Designing an antibody against an AraC/XylS-type helix-turn-helix domain

This site posed a problem of mixed chemistry: exposed aromatic and aliphatic side chains lay close to arginine, lysine, glutamate and open loop backbone. A binder had to cover the greasy surface without burying polar groups unpartnered. The target was a bacterial HTH AraC/XylS-type domain-containing protein, and the binder was an antibody Fv.

Target sequence: MNPRTFQRRFKKATGDSPLVYLQRFRVEMSKRMLEKGNRSIEEITFQIGYENSSSFRKVFKKYSGLSPAEYRKKF

Starting antibody: VH: QVQLVQSGAEVKKPGSSVKVSCKASGGIISNYPISWVRQAPGQGLEWMGGIFAVAGVINYAQKFQGRVTITADESTSTAYMELSSLRSEDTAVYYCARLSLRYLAFDFWGQGTLVTVSS VL: DIVMTQSPDSLAVSLGERATINCKSSQSLPSSDNNPNGPAWYQQKPGQPPKLLIYWASTRASGVPDRFSGSGSGTDFTLTISSLQAEDVAVYYCQQQLFLTSTFGQGTKVEIK

In silico complex, binder last:
Amino acid sequence: MNPRTFQRRFKKATGDSPLVYLQRFRVEMSKRMLEKGNRSIEEITFQIGYENSSSFRKVFKKYSGLSPAEYRKKF
Amino acid sequence: QVQLVQSGAEVKKPGSSVKVSCKASGGIISNYPISWVRQAPGQGLEWMGGIFAVAGVINYAQKFQGRVTITADESTSTAYMELSSLRSEDTAVYYCARLSLRYLAFDFWGQGTLVTVSS
Amino acid sequence: DIVMTQSPDSLAVSLGERATINCKSSQSLPSSDNNPNGPAWYQQKPGQPPKLLIYWASTRASGVPDRFSGSGSGTDFTLTISSLQAEDVAVYYCQQQLFLTSTFGQGTKVEIK
Repeated sequence: MNPRTFQRRFKKATGDSPLVYLQRFRVEMSKRMLEKGNRSIEEITFQIGYENSSSFRKVFKKYSGLSPAEYRKKF
Repeated sequence: QVQLVQSGAEVKKPGSSVKVSCKASGGIISNYPISWVRQAPGQGLEWMGGIFAVAGVINYAQKFQGRVTITADESTSTAYMELSSLRSEDTAVYYCARLSLRYLAFDFWGQGTLVTVSS
Repeated sequence: DIVMTQSPDSLAVSLGERATINCKSSQSLPSSDNNPNGPAWYQQKPGQPPKLLIYWASTRASGVPDRFSGSGSGTDFTLTISSLQAEDVAVYYCQQQLFLTSTFGQGTKVEIK
């Protein structure tokens, strides 16, 4: 199966492209880590697979509407 | 360093159930996804399912849906896998393994638990 | 579900020679610089649990000898042992993780010729 056909079928089944799905998965897992309250944003960034906090904060805000720090305070 | 220590070998009769434990030392088990992977004699690795307890997520391989139950007890840092309606084909070594969310790979494995199903 | 297909099923290689194991995924595995991903590779010796060798297709896990390398992208991936040693006799598995669902290749047995 060629990559374009896979991406189209995956998006149809899940509502997301494969890359967006990976990003949403990582954001969702990081929300749970933030709610526990004992890991720094930097530790979560590393564990969830981002190279730096800037990249993580951008993607997290894109999908959650809040920065990681704002999310931890609220939840 | 995280170590995963599993319960001992079991001999079971067809139609019964088995519950294998996986205790994490050096880490909090609910903070990492834990998967169960089995290996029948002379066969390959077969993913059965996994739990990410802090996220409230449990996922099963379709082949085992309805027969497998995976749970975790945060207070004892222990994950469990229960397989019901056992058949001789379920004779295997059962591993627990920690999923690294960074690597998307299993970076720590338990020692394995042999479950033998025989009449 | 993504199917991981390994080839060959078994491989006999002379000591000191190159061993090459292929793994093909049924779908392209998502990856980018900010979201690294890719198959993992494991070595399993008799009576032992699997040991992680490679993650993100080509990154060597800590303590893994330099003779092990991974490569590939899209759907086609390769594990290479550049100079086979006696201790490398094992079964090798590729594995992918999508969300909380994982699948393994069927395994490749590597032996000394």

Numbering runs sequentially along each chain. Antibody residues are marked heavy-chain or light-chain, and unmarked residues belong to the target. All structures were modeled, and their consequences for binding are estimates that no experiment has checked. Each candidate was built from and compared with the reference, the best design up to that point.

1. Light-chain F99S replaced a CDR-L3 ring that rested against F25. The change was predicted to strengthen binding, and the candidate became the reference. Serine lay against both Y21 and F25, while heavy-chain R102 gained a backbone hydrogen bond with R26. Removing bulk may have let neighboring loops settle differently.

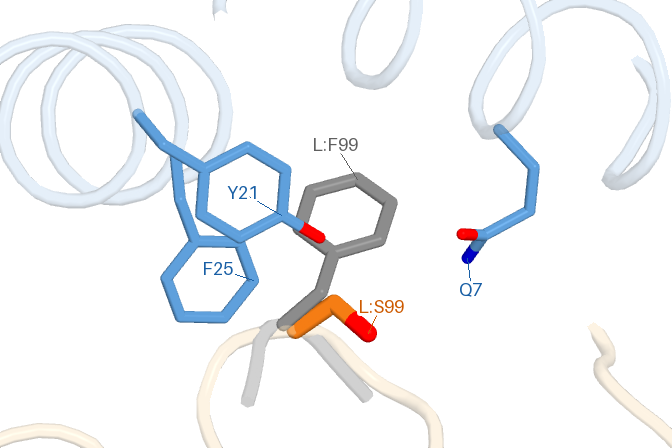
Light-chain F99S near Y21 and F25, with the old side chain gray, the new one orange and target residues blue, as in all close-ups. Dashes in these pictures mark polar contacts in a single prediction; some don't hold up in repeat predictions, and the text doesn't count them.

2. Light-chain T101G removed a CDR-L3 side chain that only grazed Q7. Predicted binding weakened, and threonine stayed. Glycine made no lasting target contact. So small a loss explains little, though threonine may have helped shape the loop.

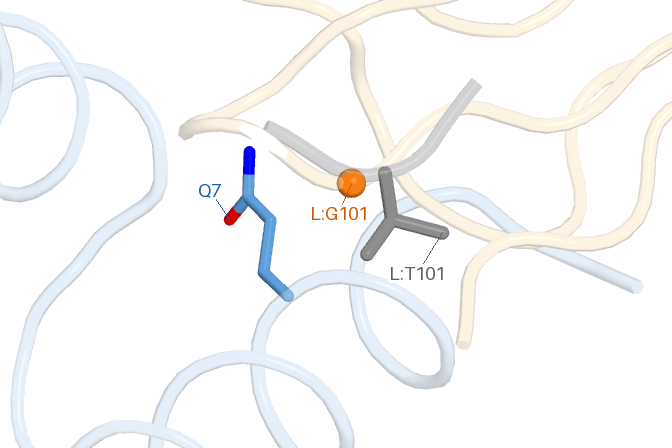
Light-chain T101G near Q7.

3. Heavy-chain R102L altered a CDR-H3 arginine that formed a salt bridge with E51, lay along F46, Q47 and G49, and made backbone hydrogen bonds involving R26, F46 and Q47. This was predicted to weaken binding greatly, so arginine remained. The candidate could not be placed reliably. Leucine has neither the charge nor the side-chain donors that this polar pocket probably required.

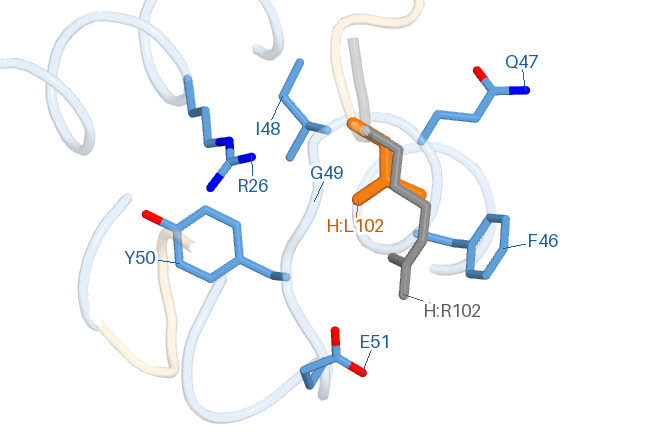
Heavy-chain R102L, laid onto the earlier pose, near R26, F46, Q47 and E51.

4. Heavy-chain N59V came with light-chain P30M/N35Q/L98F. Heavy-chain N59 had brushed P3 and Q7. Light-chain P30 had covered P18, L19 and L22, light-chain N35 had met L22 and hydrogen-bonded to R26, and light-chain L98 had leaned on Y21. Predicted binding fell sharply, and the set was dropped. No dependable pose emerged. The light-chain side chains all grew and may have crowded the site, but no single replacement could be blamed.

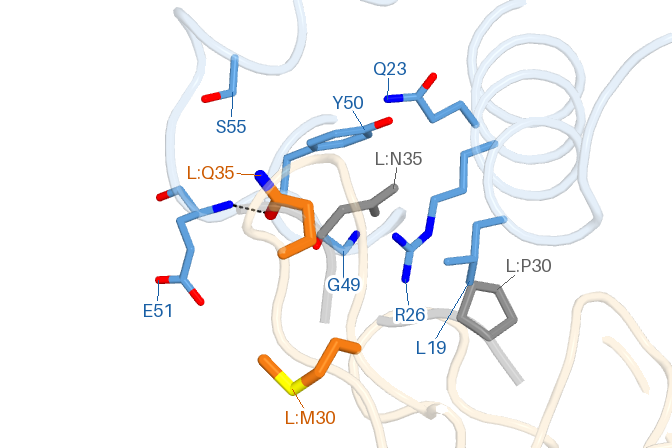
Light-chain N35Q and P30M near L19, Q23, R26 and Y50.

5. Heavy-chain F52I exchanged the CDR-H2 ring lying against M29 for a branched aliphatic group. The model predicted weaker binding, and phenylalanine was retained. The candidate's position was uncertain, but a flat aromatic face plausibly suited the methionine better.

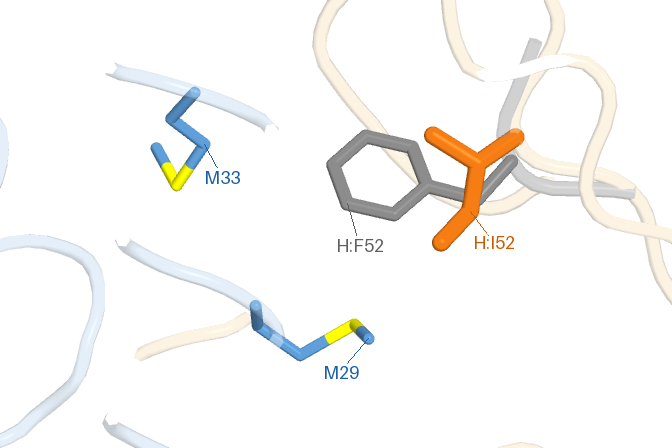
Heavy-chain F52I, laid onto the earlier pose, near M29 and M33.

6. Heavy-chain A55D/I58S was combined with light-chain L98I/S99G. In CDR-H2, heavy-chain A55 had touched R32 and heavy-chain I58 had skimmed P3. Light-chain L98 had contacted Y21, and light-chain S99 both Y21 and F25. Together the replacements were predicted to strengthen binding, and all were carried forward. Aspartate formed a salt bridge with R32, serine still skimmed P3, isoleucine kept Y21, and glycine only grazed the aromatic pair. The charge pairing was a plausible contributor, although this candidate could not isolate it.

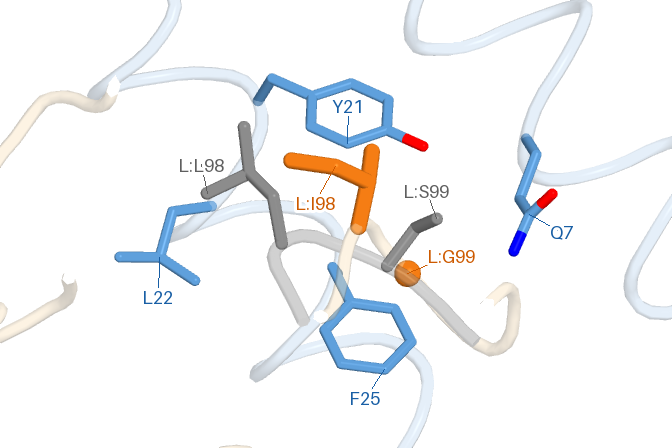
Light-chain L98I and S99G near Y21, L22 and F25.

7. Heavy-chain Y32Q changed a CDR-H1 tyrosine in faint contact with Q47. Predicted binding strengthened, making this the new reference. Glutamine touched R39 and Q47 only lightly, but heavy-chain S30 gained a backbone hydrogen bond with R39. The benefit may have come indirectly, from how the loop sat.

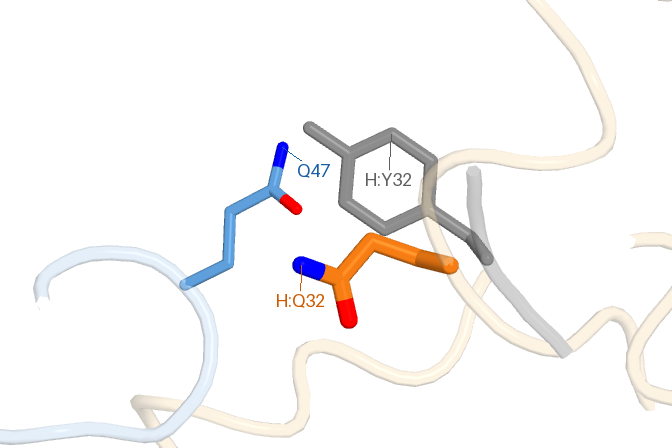
Heavy-chain Y32Q near Q47.

8. Light-chain N35Y enlarged a CDR-L1 residue that now rested on L19. It was predicted to weaken binding and was discarded. Tyrosine reached L19, Q23, Y50 and V59 and hydrogen-bonded to Q23. These added contacts do not explain the result, though accommodating the ring may have carried a cost.

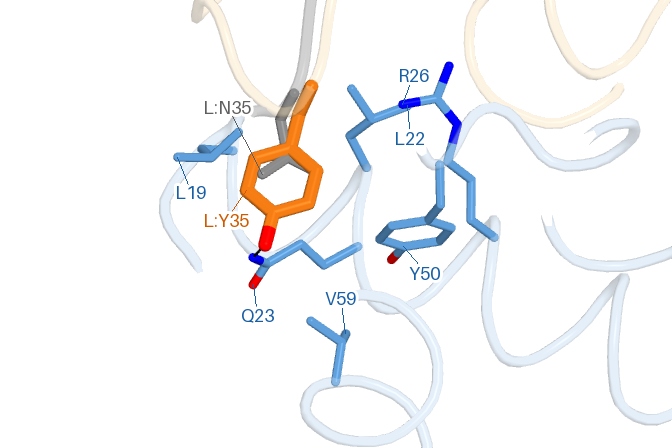
Light-chain N35Y near L19, Q23, Y50 and V59.

9. Light-chain N35V put a small hydrophobic group at the same position beside L19. Predicted binding was essentially unchanged, and the reference stood. Valine met L19, L22 and R26. With tyrosine in mind, size seemed to matter more here than polarity.

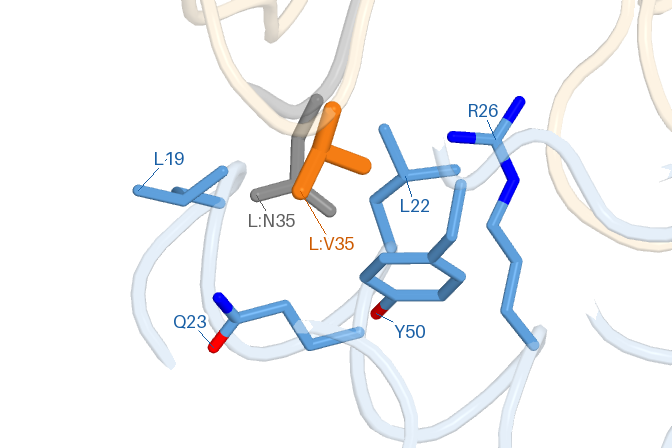
Light-chain N35V near L19, L22 and R26.

10. Heavy-chain D55S removed the carboxylate paired with R32. A large weakening of binding was predicted, so aspartate stayed. Serine still touched R32 but could form no salt bridge, and the backbone bonds from heavy-chain S30 and N31 to R39 disappeared. A salt bridge gained between heavy-chain E74 and K36 did not compensate. This supported a role for negative charge directly opposite R32.

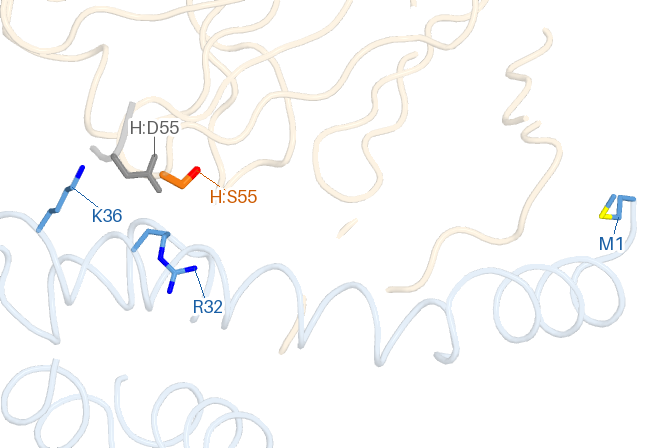
Heavy-chain D55S near R32 and K36.

11. Light-chain I98L restored the original leucine in place of the isoleucine against Y21. It made no appreciable difference to predicted binding, and isoleucine remained. Leucine covered the same ring, suggesting that either shape served and that this position had contributed little to the gain in candidate 6.

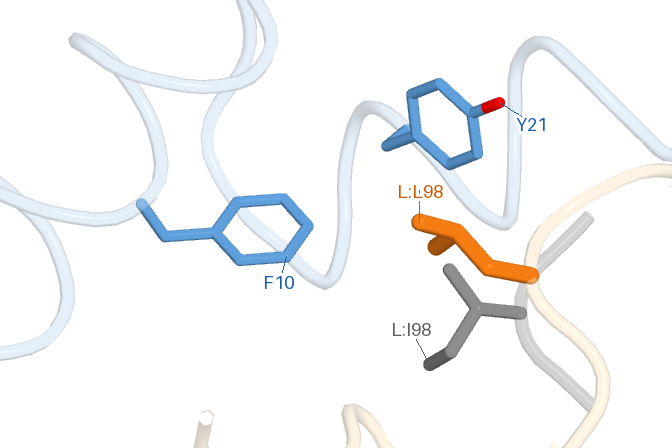
Light-chain I98L near F10 and Y21.

12. Heavy-chain P33G replaced a CDR-H1 proline that just reached M29. Binding was predicted to weaken greatly, and the candidate was set aside. Glycine had no persistent contact, the backbone bonds to R39 were lost, and heavy-chain F52 left M33. Proline probably mattered more for restraining the loop than for touching the target.

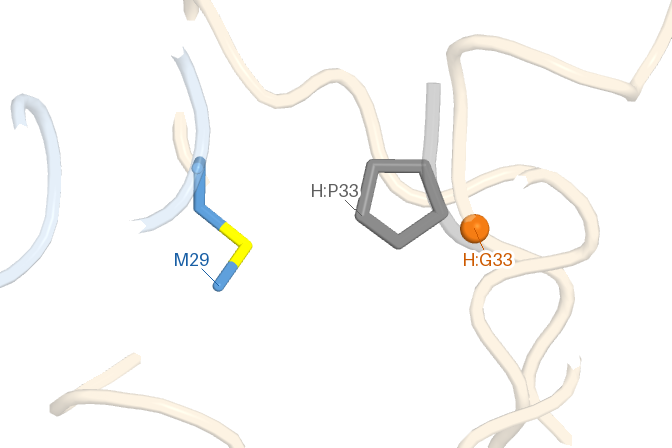
Heavy-chain P33G near M29.

13. Heavy-chain P33S/V54I/V57P/S58D altered CDR-H1 and CDR-H2 together. The proline had grazed M29, heavy-chain V54 had rested on K36, heavy-chain V57 had brushed M1 and R32, and the serine had lacked a steady partner. Predicted binding became much weaker, and none was kept. The pose shifted: the new proline met F6, isoleucine and aspartate lightly touched R32 and Q7 respectively, and the new serine held no contact. The R39 bonds vanished again, consistent with losing heavy-chain P33, though the other replacements may have shared responsibility.

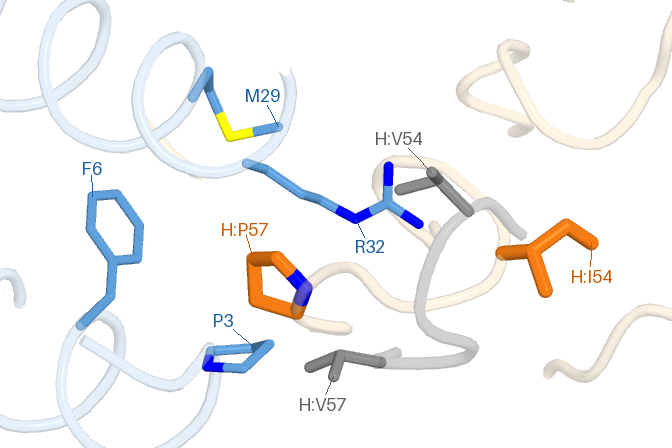
Heavy-chain V57P and V54I near P3, F6, M29 and R32, with the old binder laid onto the new pose.

14. Light-chain L100N made a CDR-L3 residue lying across F25 and M29 polar. Predicted binding held roughly level, and the reference was unchanged. Asparagine kept F25 but lost M29. Gains elsewhere, including a backbone hydrogen bond between heavy-chain V57 and R32, may have offset the losses.

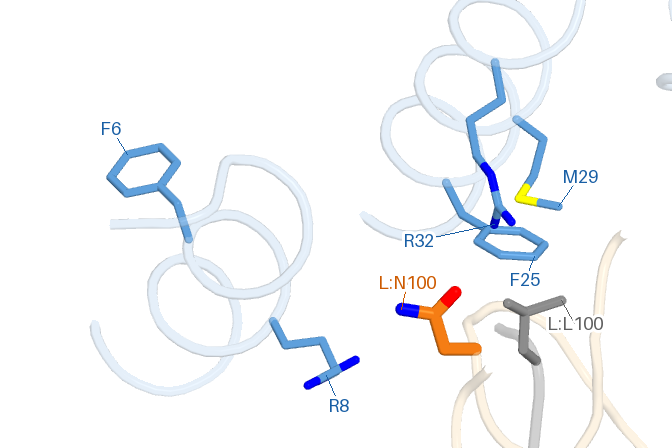
Light-chain L100N near F25, M29 and R32.

15. Heavy-chain P33Y put a large ring in place of the proline at the edge of M29. This was predicted to weaken binding, and proline stayed. Tyrosine found no steady partner, heavy-chain S30 lost its bond with R39, and heavy-chain L101 left F25. As with glycine, the likely cause was the loss of proline's backbone constraint.

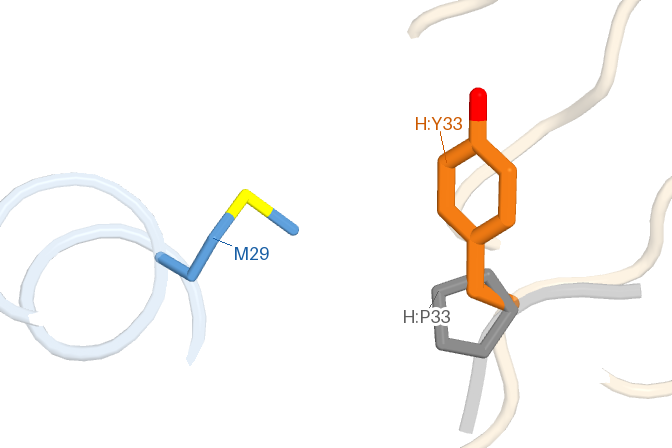
Heavy-chain P33Y near M29.

16. Light-chain P36N replaced a CDR-L1 proline in slight contact with L22 and R26. Stronger binding was predicted, and the candidate became the reference. Asparagine hydrogen-bonded to E51 and the backbone of G49 and made a backbone hydrogen bond with R26, as did neighboring light-chain N35. Its amide probably satisfied polar groups that proline, lacking donors, could not.

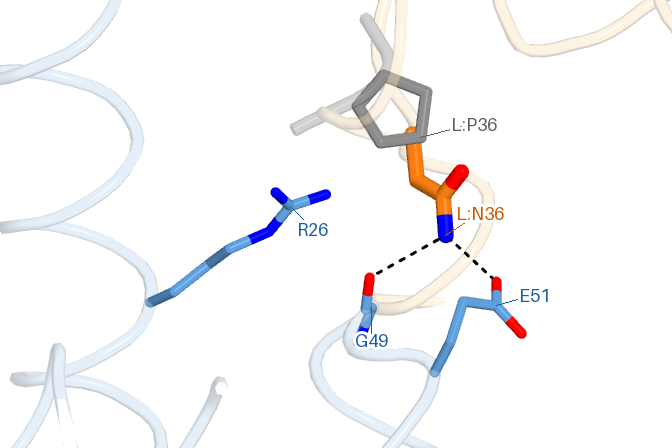
Light-chain P36N near R26, G49 and E51.

17. Heavy-chain V54Y enlarged the CDR-H2 valine resting on K36. Predicted binding weakened, so valine was kept. Tyrosine reached both R32 and K36, but heavy-chain F52 lost M33, heavy-chain L101 lost I48, and light-chain P30 lost L22. Bulk at this edge may have loosened the hydrophobic contacts farther in.

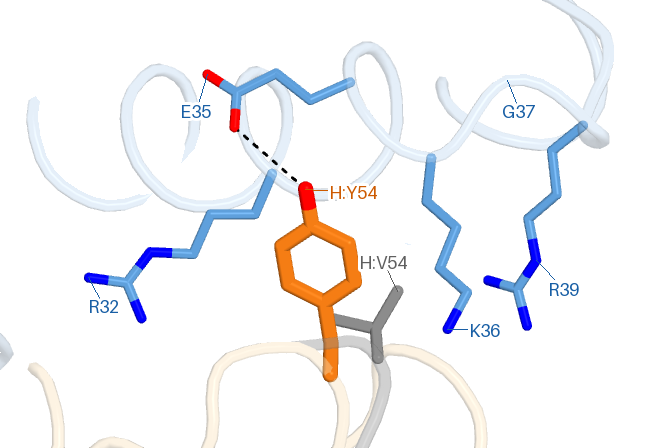
Heavy-chain V54Y near R32, K36 and R39.

18. Heavy-chain L101M changed the CDR-H3 leucine nestled among F25, M29 and I48. The replacement was predicted to weaken binding and was not adopted. Methionine kept M29 but traded F25 and I48 for M33 and Q47, while heavy-chain R102 lost its close fit against Q47. Branched leucine apparently filled this patch better than a longer, flexible chain.

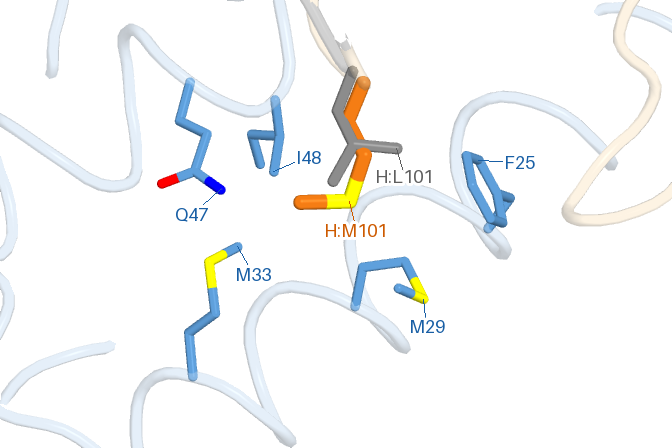
Heavy-chain L101M near F25, M29, M33, Q47 and I48.

The best design overall was candidate 16, carrying heavy-chain Y32Q/A55D/I58S and light-chain P36N/L98I/F99G. It was predicted to bind far more strongly than the starting antibody, and its interface was modeled with confidence.

Final antibody: VH: QVQLVQSGAEVKKPGSSVKVSCKASGGIISNQPISWVRQAPGQGLEWMGGIFAVDGVSNYAQKFQGRVTITADESTSTAYMELSSLRSEDTAVYYCARLSLRYLAFDFWGQGTLVTVSS VL: DIVMTQSPDSLAVSLGERATINCKSSQSLPSSDNNNNGPAWYQQKPGQPPKLLIYWASTRASGVPDRFSGSGSGTDFTLTISSLQAEDVAVYYCQQQIGLTSTFGQGTKVEIK

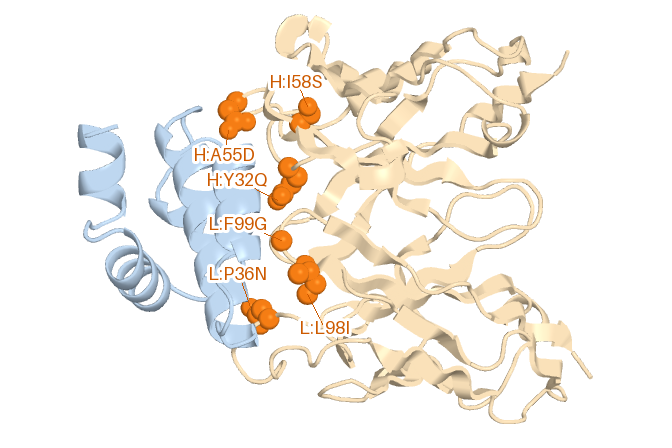
The final complex, with the target pale blue, the antibody pale orange and side chains that differ from the start shown as orange spheres.

The predictions favored a closely fitted hydrophobic center flanked by specific polar partners. In the center, they preferred leucine at heavy-chain 101 against F25, M29 and I48, and phenylalanine at heavy-chain 52 against M29 and M33. On one flank, they favored arginine at heavy-chain 102 and asparagine at light-chain 36 to engage E51 and the nearby backbone. On the other, they favored aspartate at heavy-chain 55 opposite R32, with heavy-chain Q32 and P33 apparently positioning CDR-H1 to meet R39.

Light-chain 99 did better with a small residue than with phenylalanine. Light-chain 98 accepted leucine or isoleucine against Y21, light-chain 35 accepted asparagine or valine, and light-chain 100 tolerated asparagine. The predictions argued against removing the charges at heavy-chain 55 and 102, replacing heavy-chain P33, trimming light-chain T101 to glycine, or placing tyrosine at heavy-chain 54 or light-chain 35, where touching more of the target came with weaker predicted binding.